Substitutions in a minibinder directed at an FAD-dependent oxidoreductase

The target, an FAD-dependent oxidoreductase or possibly one domain of it: MKRAKIKTLKQTAKNGLFSLVFENEDYSEFEKFILKFRDEADAVKDLNIILSYIEQMINGAGFLERYFRPEGKMKDNVCALPVVSGKLRLYCLRLSDSVLIAGGGGRKNTKTYDEDTNLNGYVISLQKLESLIQVEVKKGNIVIESGMIEGADDKIFEL

The starting binder, 79 residues long: DDDDDDDDDDEEEKRIMKPFLRDQAKYLEDMAENNGNSDEVKEFVERFLKVFELLLDRNVEEEPIVLKIFFRLIRRILQ

Structure prediction before any mutation:
Amino acid sequence: MKRAKIKTLKQTAKNGLFSLVFENEDYSEFEKFILKFRDEADAVKDLNIILSYIEQMINGAGFLERYFRPEGKMKDNVCALPVVSGKLRLYCLRLSDSVLIAGGGGRKNTKTYDEDTNLNGYVISLQKLESLIQVEVKKGNIVIESGMIEGADDKIFEL
Amino acid sequence: DDDDDDDDDDEEEKRIMKPFLRDQAKYLEDMAENNGNSDEVKEFVERFLKVFELLLDRNVEEEPIVLKIFFRLIRRILQ
Repeated sequence: MKRAKIKTLKQTAKNGLFSLVFENEDYSEFEKFILKFRDEADAVKDLNIILSYIEQMINGAGFLERYFRPEGKMKDNVCALPVVSGKLRLYCLRLSDSVLIAGGGGRKNTKTYDEDTNLNGYVISLQKLESLIQVEVKKGNIVIESGMIEGADDKIFEL
Repeated sequence: DDDDDDDDDDEEEKRIMKPFLRDQAKYLEDMAENNGNSDEVKEFVERFLKVFELLLDRNVEEEPIVLKIFFRLIRRILQ
């Protein structure tokens, strides 16, 4: 189990973008995703598309469910940003139309179970995070409203 | 495995991308009606045009819906 905190990456009047910072790491999962692929010639166009989608959503209507590819077979809000004919996948947790937690991601082809295991790990972590957040929401300790995750700043999540 | 991944992913992602682009155009139209020539409208237009630029550079020949939405957006901006 790894310990993580939620980090605010960007906040507009209507929407908020967040990510996870694991213990002993300086960068959130979204920042690590950017740093990993920004200098890879065969992936940087996919990265730029992902970044432009997020920029449009946060400055517009928000992170509506129909803009994302659902992940897993369970009814949860873990999803991925679509990149037509692309090589990258970024996994996200949609807490509302106004709150997105950008998780980790990587290359979506296909080298076998090793890369599938890494991608599956991102999904499992976000599924667990959703469960933990919803427990705190039911307790009234966390409030998700208008692009904010109130009460989460000091929370440590065991993922 | 390879066949399943490439073709199904592309069609699923096109199916998701089309409503996204249509919604951005509608959002822009609503912003322009409420705030006309505001800096927010101009910035939204520039960001949205950046999205089209990136998509066209990648998938021009196989994404006619992207081009159609792009020209609809341009017509609305220029009217």

The site has a helical part, including target Ile49, Ser52, Tyr53, Gln56 and Tyr67, and a loop running from Pro82 to Gly86, with the basic Arg69, Arg89 and Lys108 nearby. The binder lays two helices across it. All structures and outcomes here are computed by prediction, and real binding may differ. Each mutant is compared with the working design, the best so far, and every substitution is in the binder.

The modeled complex suggests that Phe20 to Leu greatly loosens binding. Phe20, in the first helix, rests against target Tyr53, Gln56, Met57 and Tyr67, whereas the mutant cannot be placed reliably on the target. Leucine is hydrophobic too, but probably lacks the broad, flat face this surface needs.

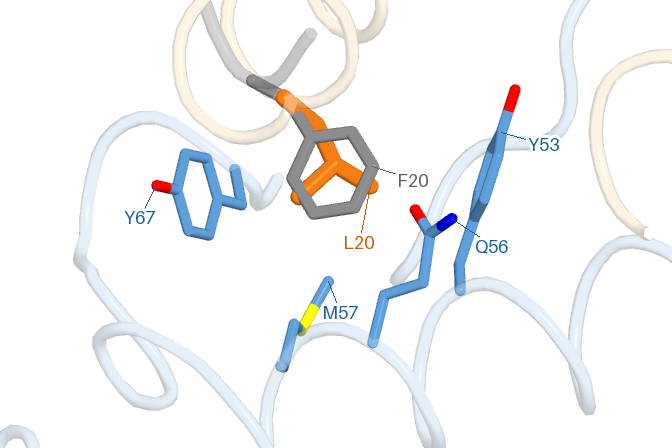
Phe20 to Leu beside target Tyr53, Gln56, Met57 and Tyr67, with the old side chain gray, the new one orange and target residues blue. Each close-up shows one of several predicted models, with close polar atoms joined by dashes; the description keeps to bonds found in a majority of the models.

The predicted effect of Phe20 to Met with Arg58 to Lys is strongly detrimental. Arg58, in the second helix, normally pairs with target Asp46, lies against Ile49 and hydrogen-bonds to the backbone of Val84 and Ser85. Lysine keeps the charge but has fewer hydrogen-bond donors, and methionine has no ring. No dependable binding mode emerges, and either change could be responsible.

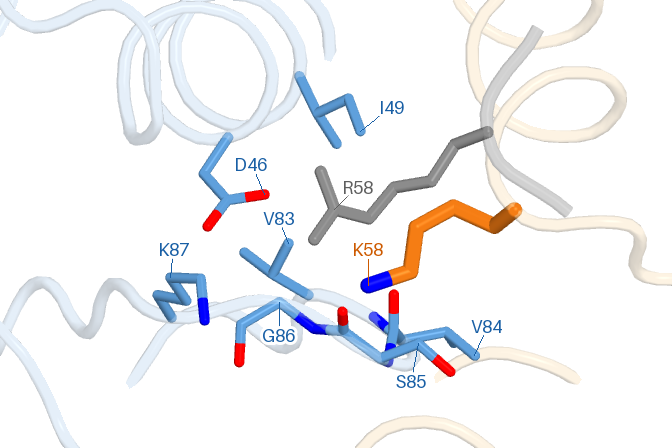
Arg58 to Lys, with the mutant laid onto the earlier design's pose, near target Asp46, Ile49, Val84 and Ser85.

For the Asp9 to Tyr mutant, we would expect binding on par with the working design's. Aspartate forms salt bridges with target Arg69 and Arg89. Tyrosine instead lies against both, reaches Pro82 and Lys108, and hydrogen-bonds to Arg89, while binder Glu12 takes up a salt bridge to Arg69. The exchange appears even, and Asp9 stays.

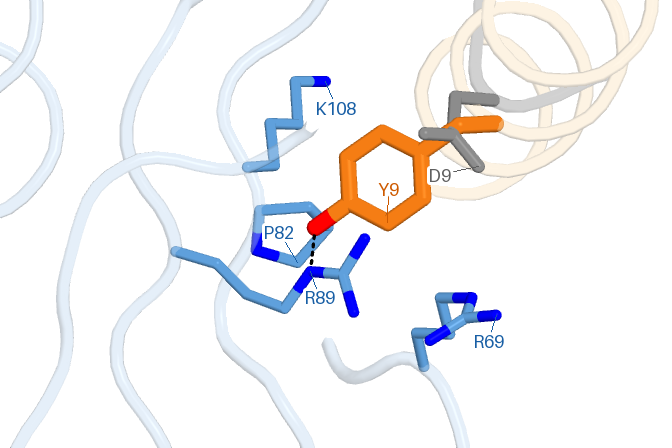
Asp9 to Tyr among target Arg69, Pro82, Arg89 and Lys108.

Modeling suggests that Phe20 to Gln with Leu55 to Lys weakens binding severely. Both replace hydrophobic side chains with polar ones, although Leu55 only grazes target Tyr53. The mutant's position on the target is uncertain. Loss of the ring is a plausible cause, given the Leu20 result, but the lysine may contribute.

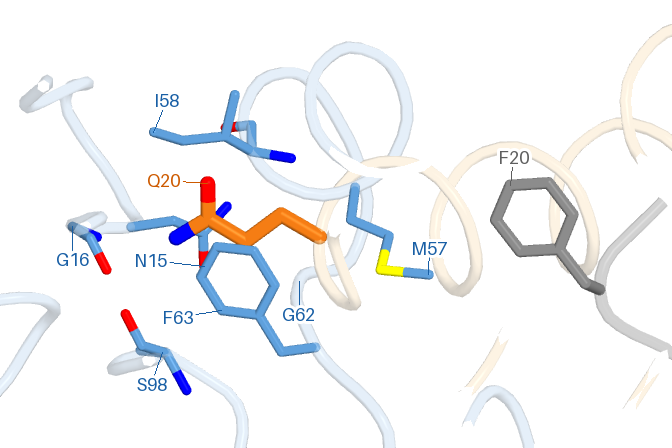
Phe20 to Gln, with the mutant laid onto the earlier design's pose, shown with target residues including Met57, Ile58 and Phe63.

The computed effect of Val51 to Leu is favorable. Valine, in the second helix, touches target Ser52, Tyr53 and Gln56, while leucine keeps only Ser52, so the contacts do not explain the gain. Leucine's greater preference for helices may help. Leu51 enters the working design.

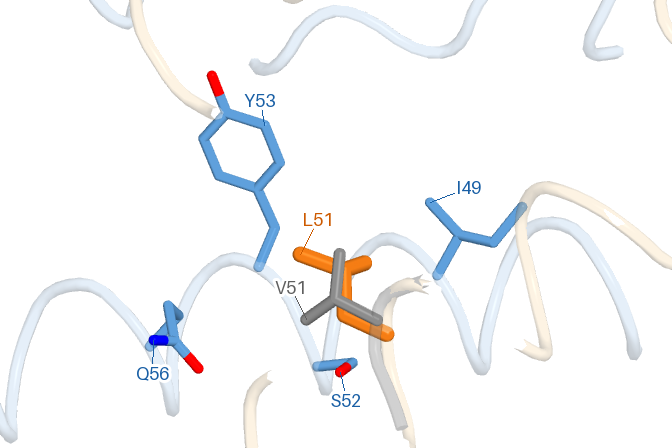
Val51 to Leu beside target Ile49, Ser52, Tyr53 and Gln56.

With Phe20 to Tyr, we would expect much weaker binding. The ring still meets target Tyr53 and Tyr67 but loses Gln56 and Met57. Aromatic character alone is evidently insufficient, perhaps because the added hydroxyl has no room or no partner.

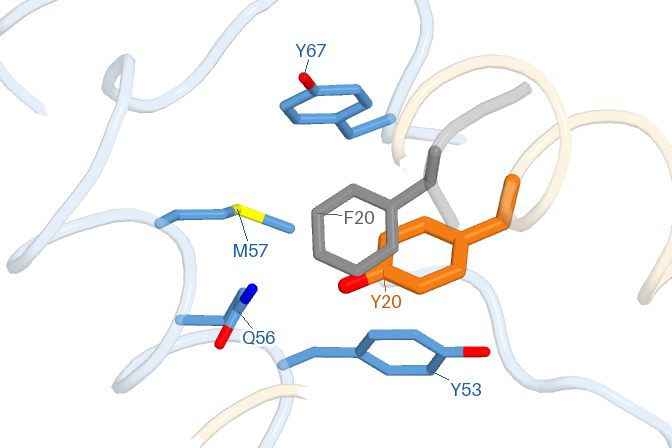
Phe20 to Tyr beside target Tyr53, Gln56, Met57 and Tyr67.

The modeled complex suggests that Arg47 to Met with Leu54 to Ile loosens binding. Methionine keeps arginine's contacts with target Glu55 and Asn59 and adds Gln56, but removes a positive charge beside the glutamate. Isoleucine holds target Ile49 and loses Asn48. Binder Gln24 and Phe48 also give up hydrogen bonds to Gln56, and the cost cannot be assigned to either substitution.

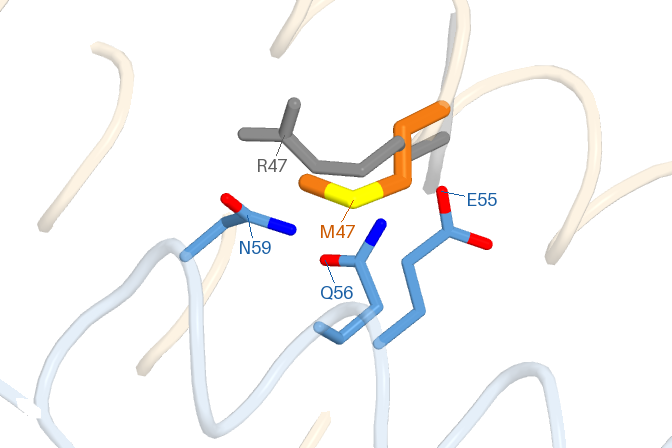
Arg47 to Met near target Glu55, Gln56 and Asn59.

The predicted effect of Asp9 to Asn with Tyr27 to Phe is detrimental. Neutral asparagine forfeits the salt bridge to target Arg69 and merely brushes Lys108. Phenylalanine still covers target Gly60 and Ala61 but lacks the hydroxyl that bonded to the target's Lys14. Each removes a polar interaction, and either loss could matter.

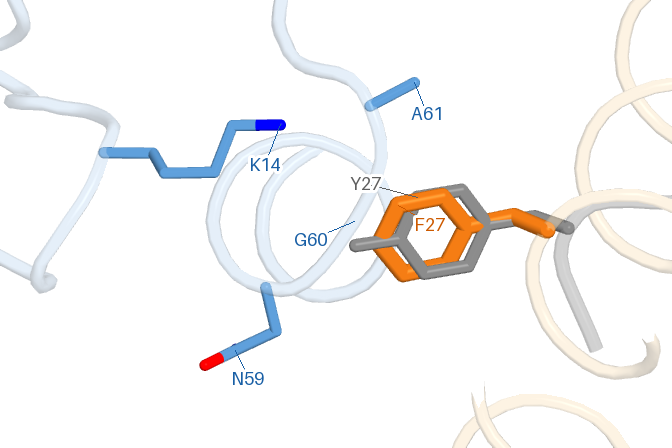
Tyr27 to Phe near target Lys14, Gly60 and Ala61.

For Tyr27 to Leu combined with Leu51 to Val, we would expect far weaker binding. No credible complex is obtained. Because the starting design docks with Val51, suspicion falls on Leu27, which offers neither a ring to lay over target Gly60 and Ala61 nor a hydroxyl for the target's Lys14.

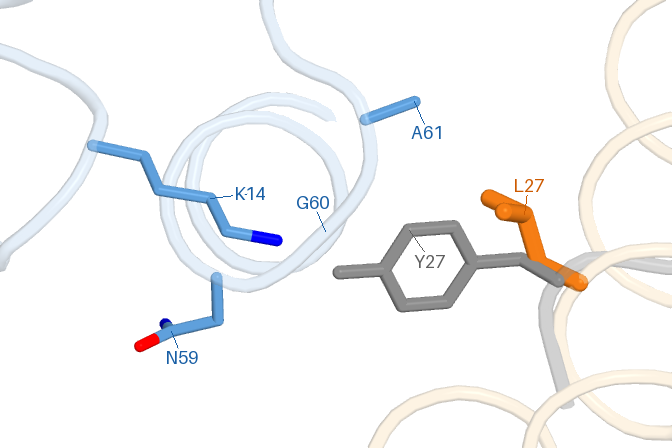
Tyr27 to Leu near target Lys14, Gly60 and Ala61.

Modeling suggests that Asp6 to Thr with Asp10 to Tyr leaves binding essentially unchanged. Near the start of the first helix, threonine drops a hydrogen bond to target Asn109, and tyrosine trades hydrogen bonds with Ser85 for packing against Val84. These polar contacts seem replaceable, but with no advantage both aspartates remain.

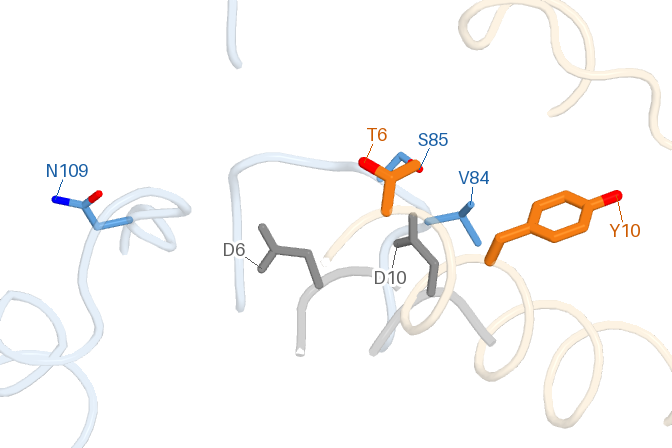
Asp10 to Tyr and Asp6 to Thr near target Val84, Ser85 and Asn109.

The computed effect of Asp9 to Glu with Glu13 to Asp is favorable. In the working design, Asp9 pairs with target Arg69 and Glu13 with Lys108. The longer Glu9 now reaches Arg69, Arg89 and Lys108, while the shorter Asp13 pairs with Arg69 and retains the hydrogen bond to the Val84 backbone. Net charge is unchanged, so the gain probably reflects better placement of the carboxylates. The pair is carried forward, with neither tested alone.

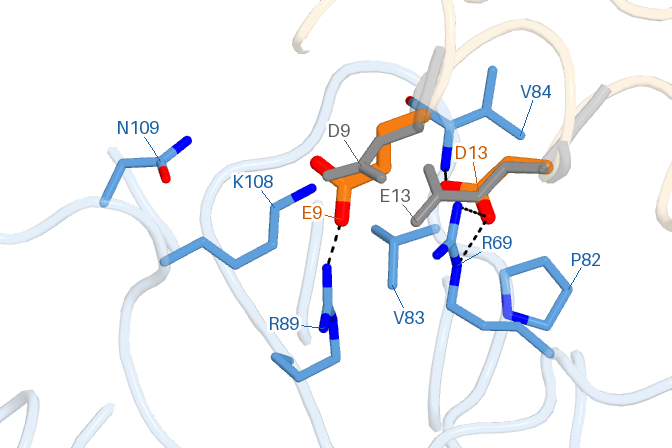
Glu13 to Asp and Asp9 to Glu beside target Arg69, Val84, Arg89 and Lys108.

With Met17 to Tyr, we would expect weaker binding. Methionine, in the first helix, spans target Tyr53, Pro82 and Val84; tyrosine touches only Val84, and binder Arg58 loses its hydrogen bond to that residue's backbone. A flexible chain seems to fit between the target's helix and loop better than a rigid ring.

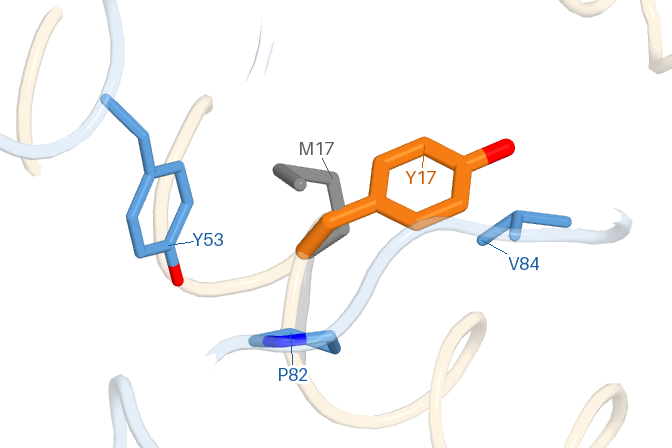
Met17 to Tyr among target Tyr53, Pro82 and Val84.

The modeled complex suggests that Leu54 to Ile with Val60 to Leu greatly loosens binding. Isoleucine keeps target Asn48 and Ile49 but loses Lys45, and residue 60, in a binder loop, touches target Val84 either way. Such modest changes hardly account for so large a decline. Both Ile54 mutants fare poorly, which may implicate branching close to the helix backbone, but each carries another substitution.

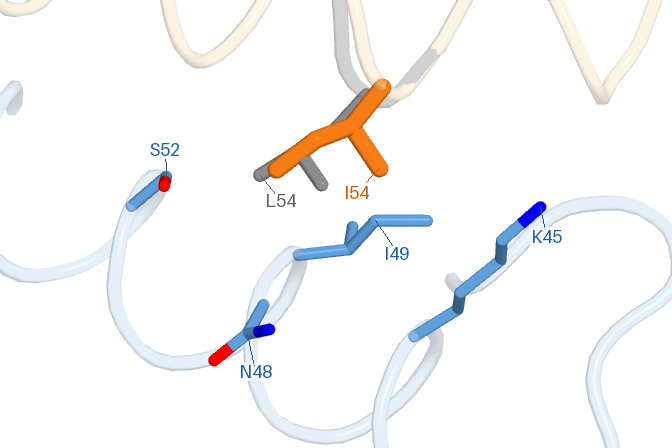
Leu54 to Ile near target Lys45, Asn48 and Ile49.

The predicted effect of Leu54 to Gln is neutral. Glutamine stays against target Ile49 and gains a hydrogen bond to Ser52, while contacts with Lys45 and Asn48 lapse, as does the salt bridge from binder Asp57 to Lys45. The position apparently tolerates a polar side chain, though Leu54 is retained.

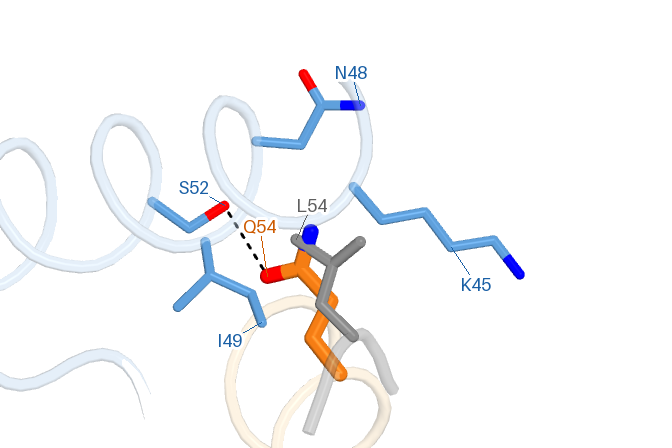
Leu54 to Gln near target Lys45, Asn48, Ile49 and Ser52.

For Phe48 to Tyr with Leu51 to Asn, we would expect weaker binding. Residue 48 loses its backbone hydrogen bond to target Gln56, and binder Gln24 also stops bonding to that residue. Asparagine hydrogen-bonds to target Ser52 and touches Gln56 but gives up leucine's contact with Tyr53. The new bond may not repay the lost hydrophobic packing, although the two effects cannot be separated.

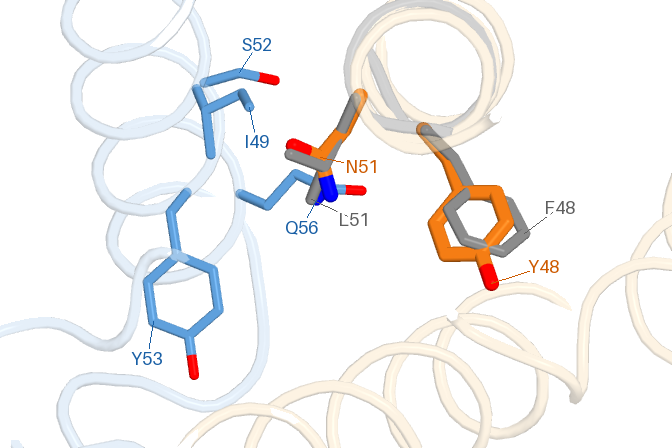
Leu51 to Asn and Phe48 to Tyr near target Ser52, Tyr53 and Gln56.

Modeling suggests that Lys14 to Asp with Gln24 to Met sharply weakens binding. The binder's Lys14 leans on target Val84, whereas the short aspartate makes no lasting contact and adds charge to an already acidic stretch. Methionine lies against target Gln56 and Tyr67 but cannot reproduce glutamine's hydrogen bond to Gln56. Either change might underlie the decline.

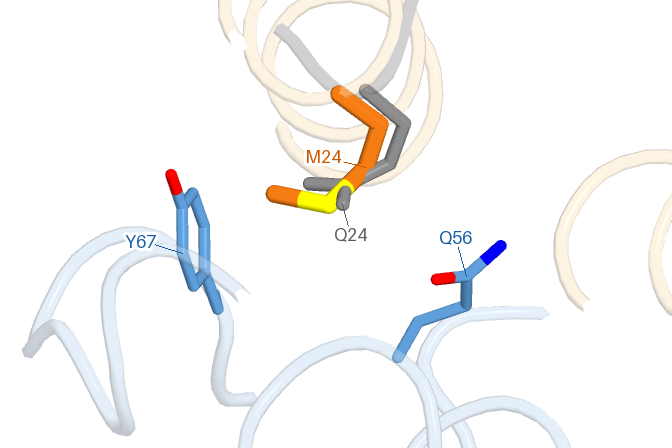
Gln24 to Met beside target Gln56 and Tyr67.

The computed effect of Asn37 to Gly with Phe44 to Leu is favorable. Phe44, in the second helix, only skims the target, while leucine settles against target Gln56 and Asn59 and makes a backbone hydrogen bond to Gln56, as binder Phe48 loses one. Binder Gln24 gains a bond to the Gln56 backbone, and Arg47 a salt bridge to target Glu55. Residue 37 has no persistent target contact in either form, but glycine could ease its loop, so the credit remains undivided. Both join the working design.

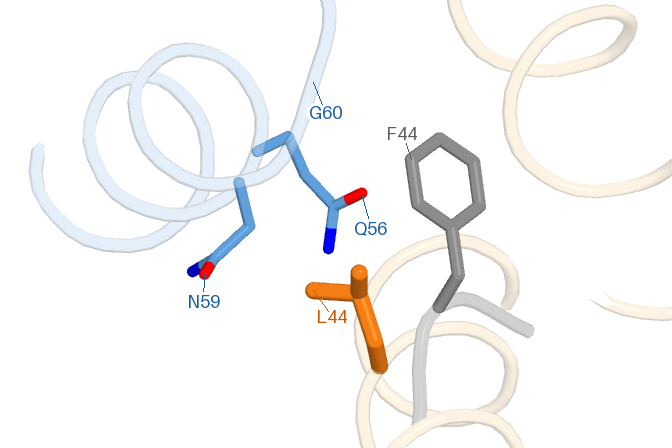
Phe44 to Leu near target Gln56, Asn59 and Gly60.

With Arg47 to Gly, we would expect binding much like the working design's. The packing and salt bridge with target Glu55 disappear, while binder Leu51 regains contact with target Tyr53. The ion pair seems to contribute little, as is common where charges remain exposed to water. Arg47 stays.

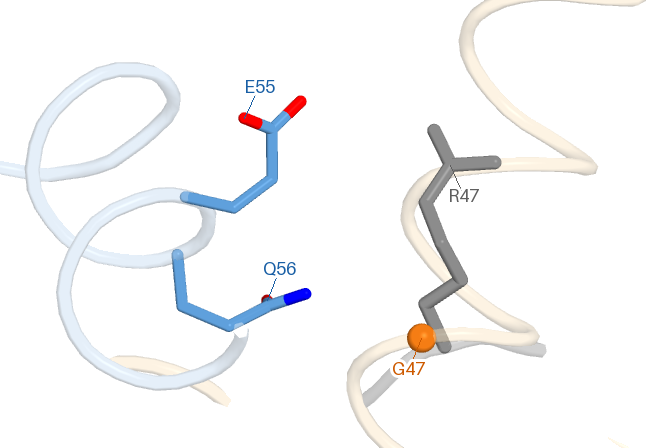
Arg47 to Gly near target Glu55 and Gln56.

The best design overall carries Asp9 to Glu, Glu13 to Asp, Asn37 to Gly, Phe44 to Leu and Val51 to Leu. It has a confidently modeled interface and is predicted to bind far better than the starting binder.

Its sequence: DDDDDDDDEDEEDKRIMKPFLRDQAKYLEDMAENNGGSDEVKELVERFLKLFELLLDRNVEEEPIVLKIFFRLIRRILQ

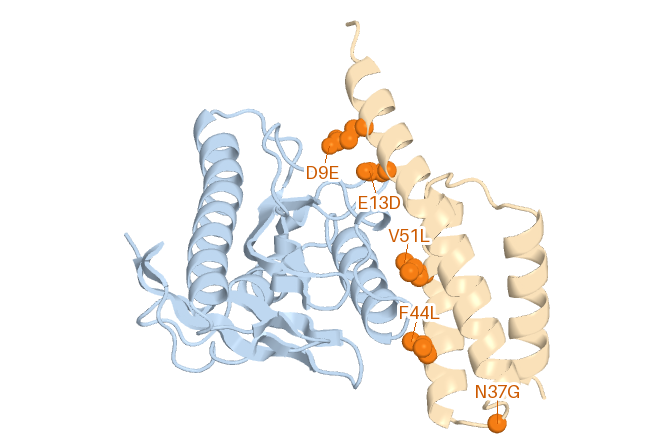
The final complex, with the target pale blue, the binder pale orange and side chains that differ from the start as orange spheres.

The predictions favor an interface built around binder Phe20, set against target Tyr53, Gln56 and Tyr67; even leucine or tyrosine there is very costly. Nearby, they favor flexible Met17 over tyrosine, and Tyr27 with its ring on target Gly60 and its hydroxyl toward the target's Lys14. The basic patch of target Arg69, Arg89 and Lys108 is best served by the binder's Glu9 and Asp13 together. Along the second helix, the preferred arrangement has Leu51 against target Ile49 and Ser52, and Leu44, accompanied by Gly37 in the loop, against Gln56 and Asn59.

On evidence from paired substitutions only, the predictions also favor keeping binder Gln24 bonded to target Gln56, Arg58 linking target Asp46 to the Val84 backbone, and Lys14, Phe48 and Val60 as they are. Isoleucine at binder position 54 and asparagine at 9 or 51 are best avoided, with the same reservation. Binder positions 6, 10 and 47 appear more forgiving, as does 54 toward glutamine. Throughout, the modeled target responds to the shape and reach of a side chain, and a seemingly conservative substitution can decide the fit.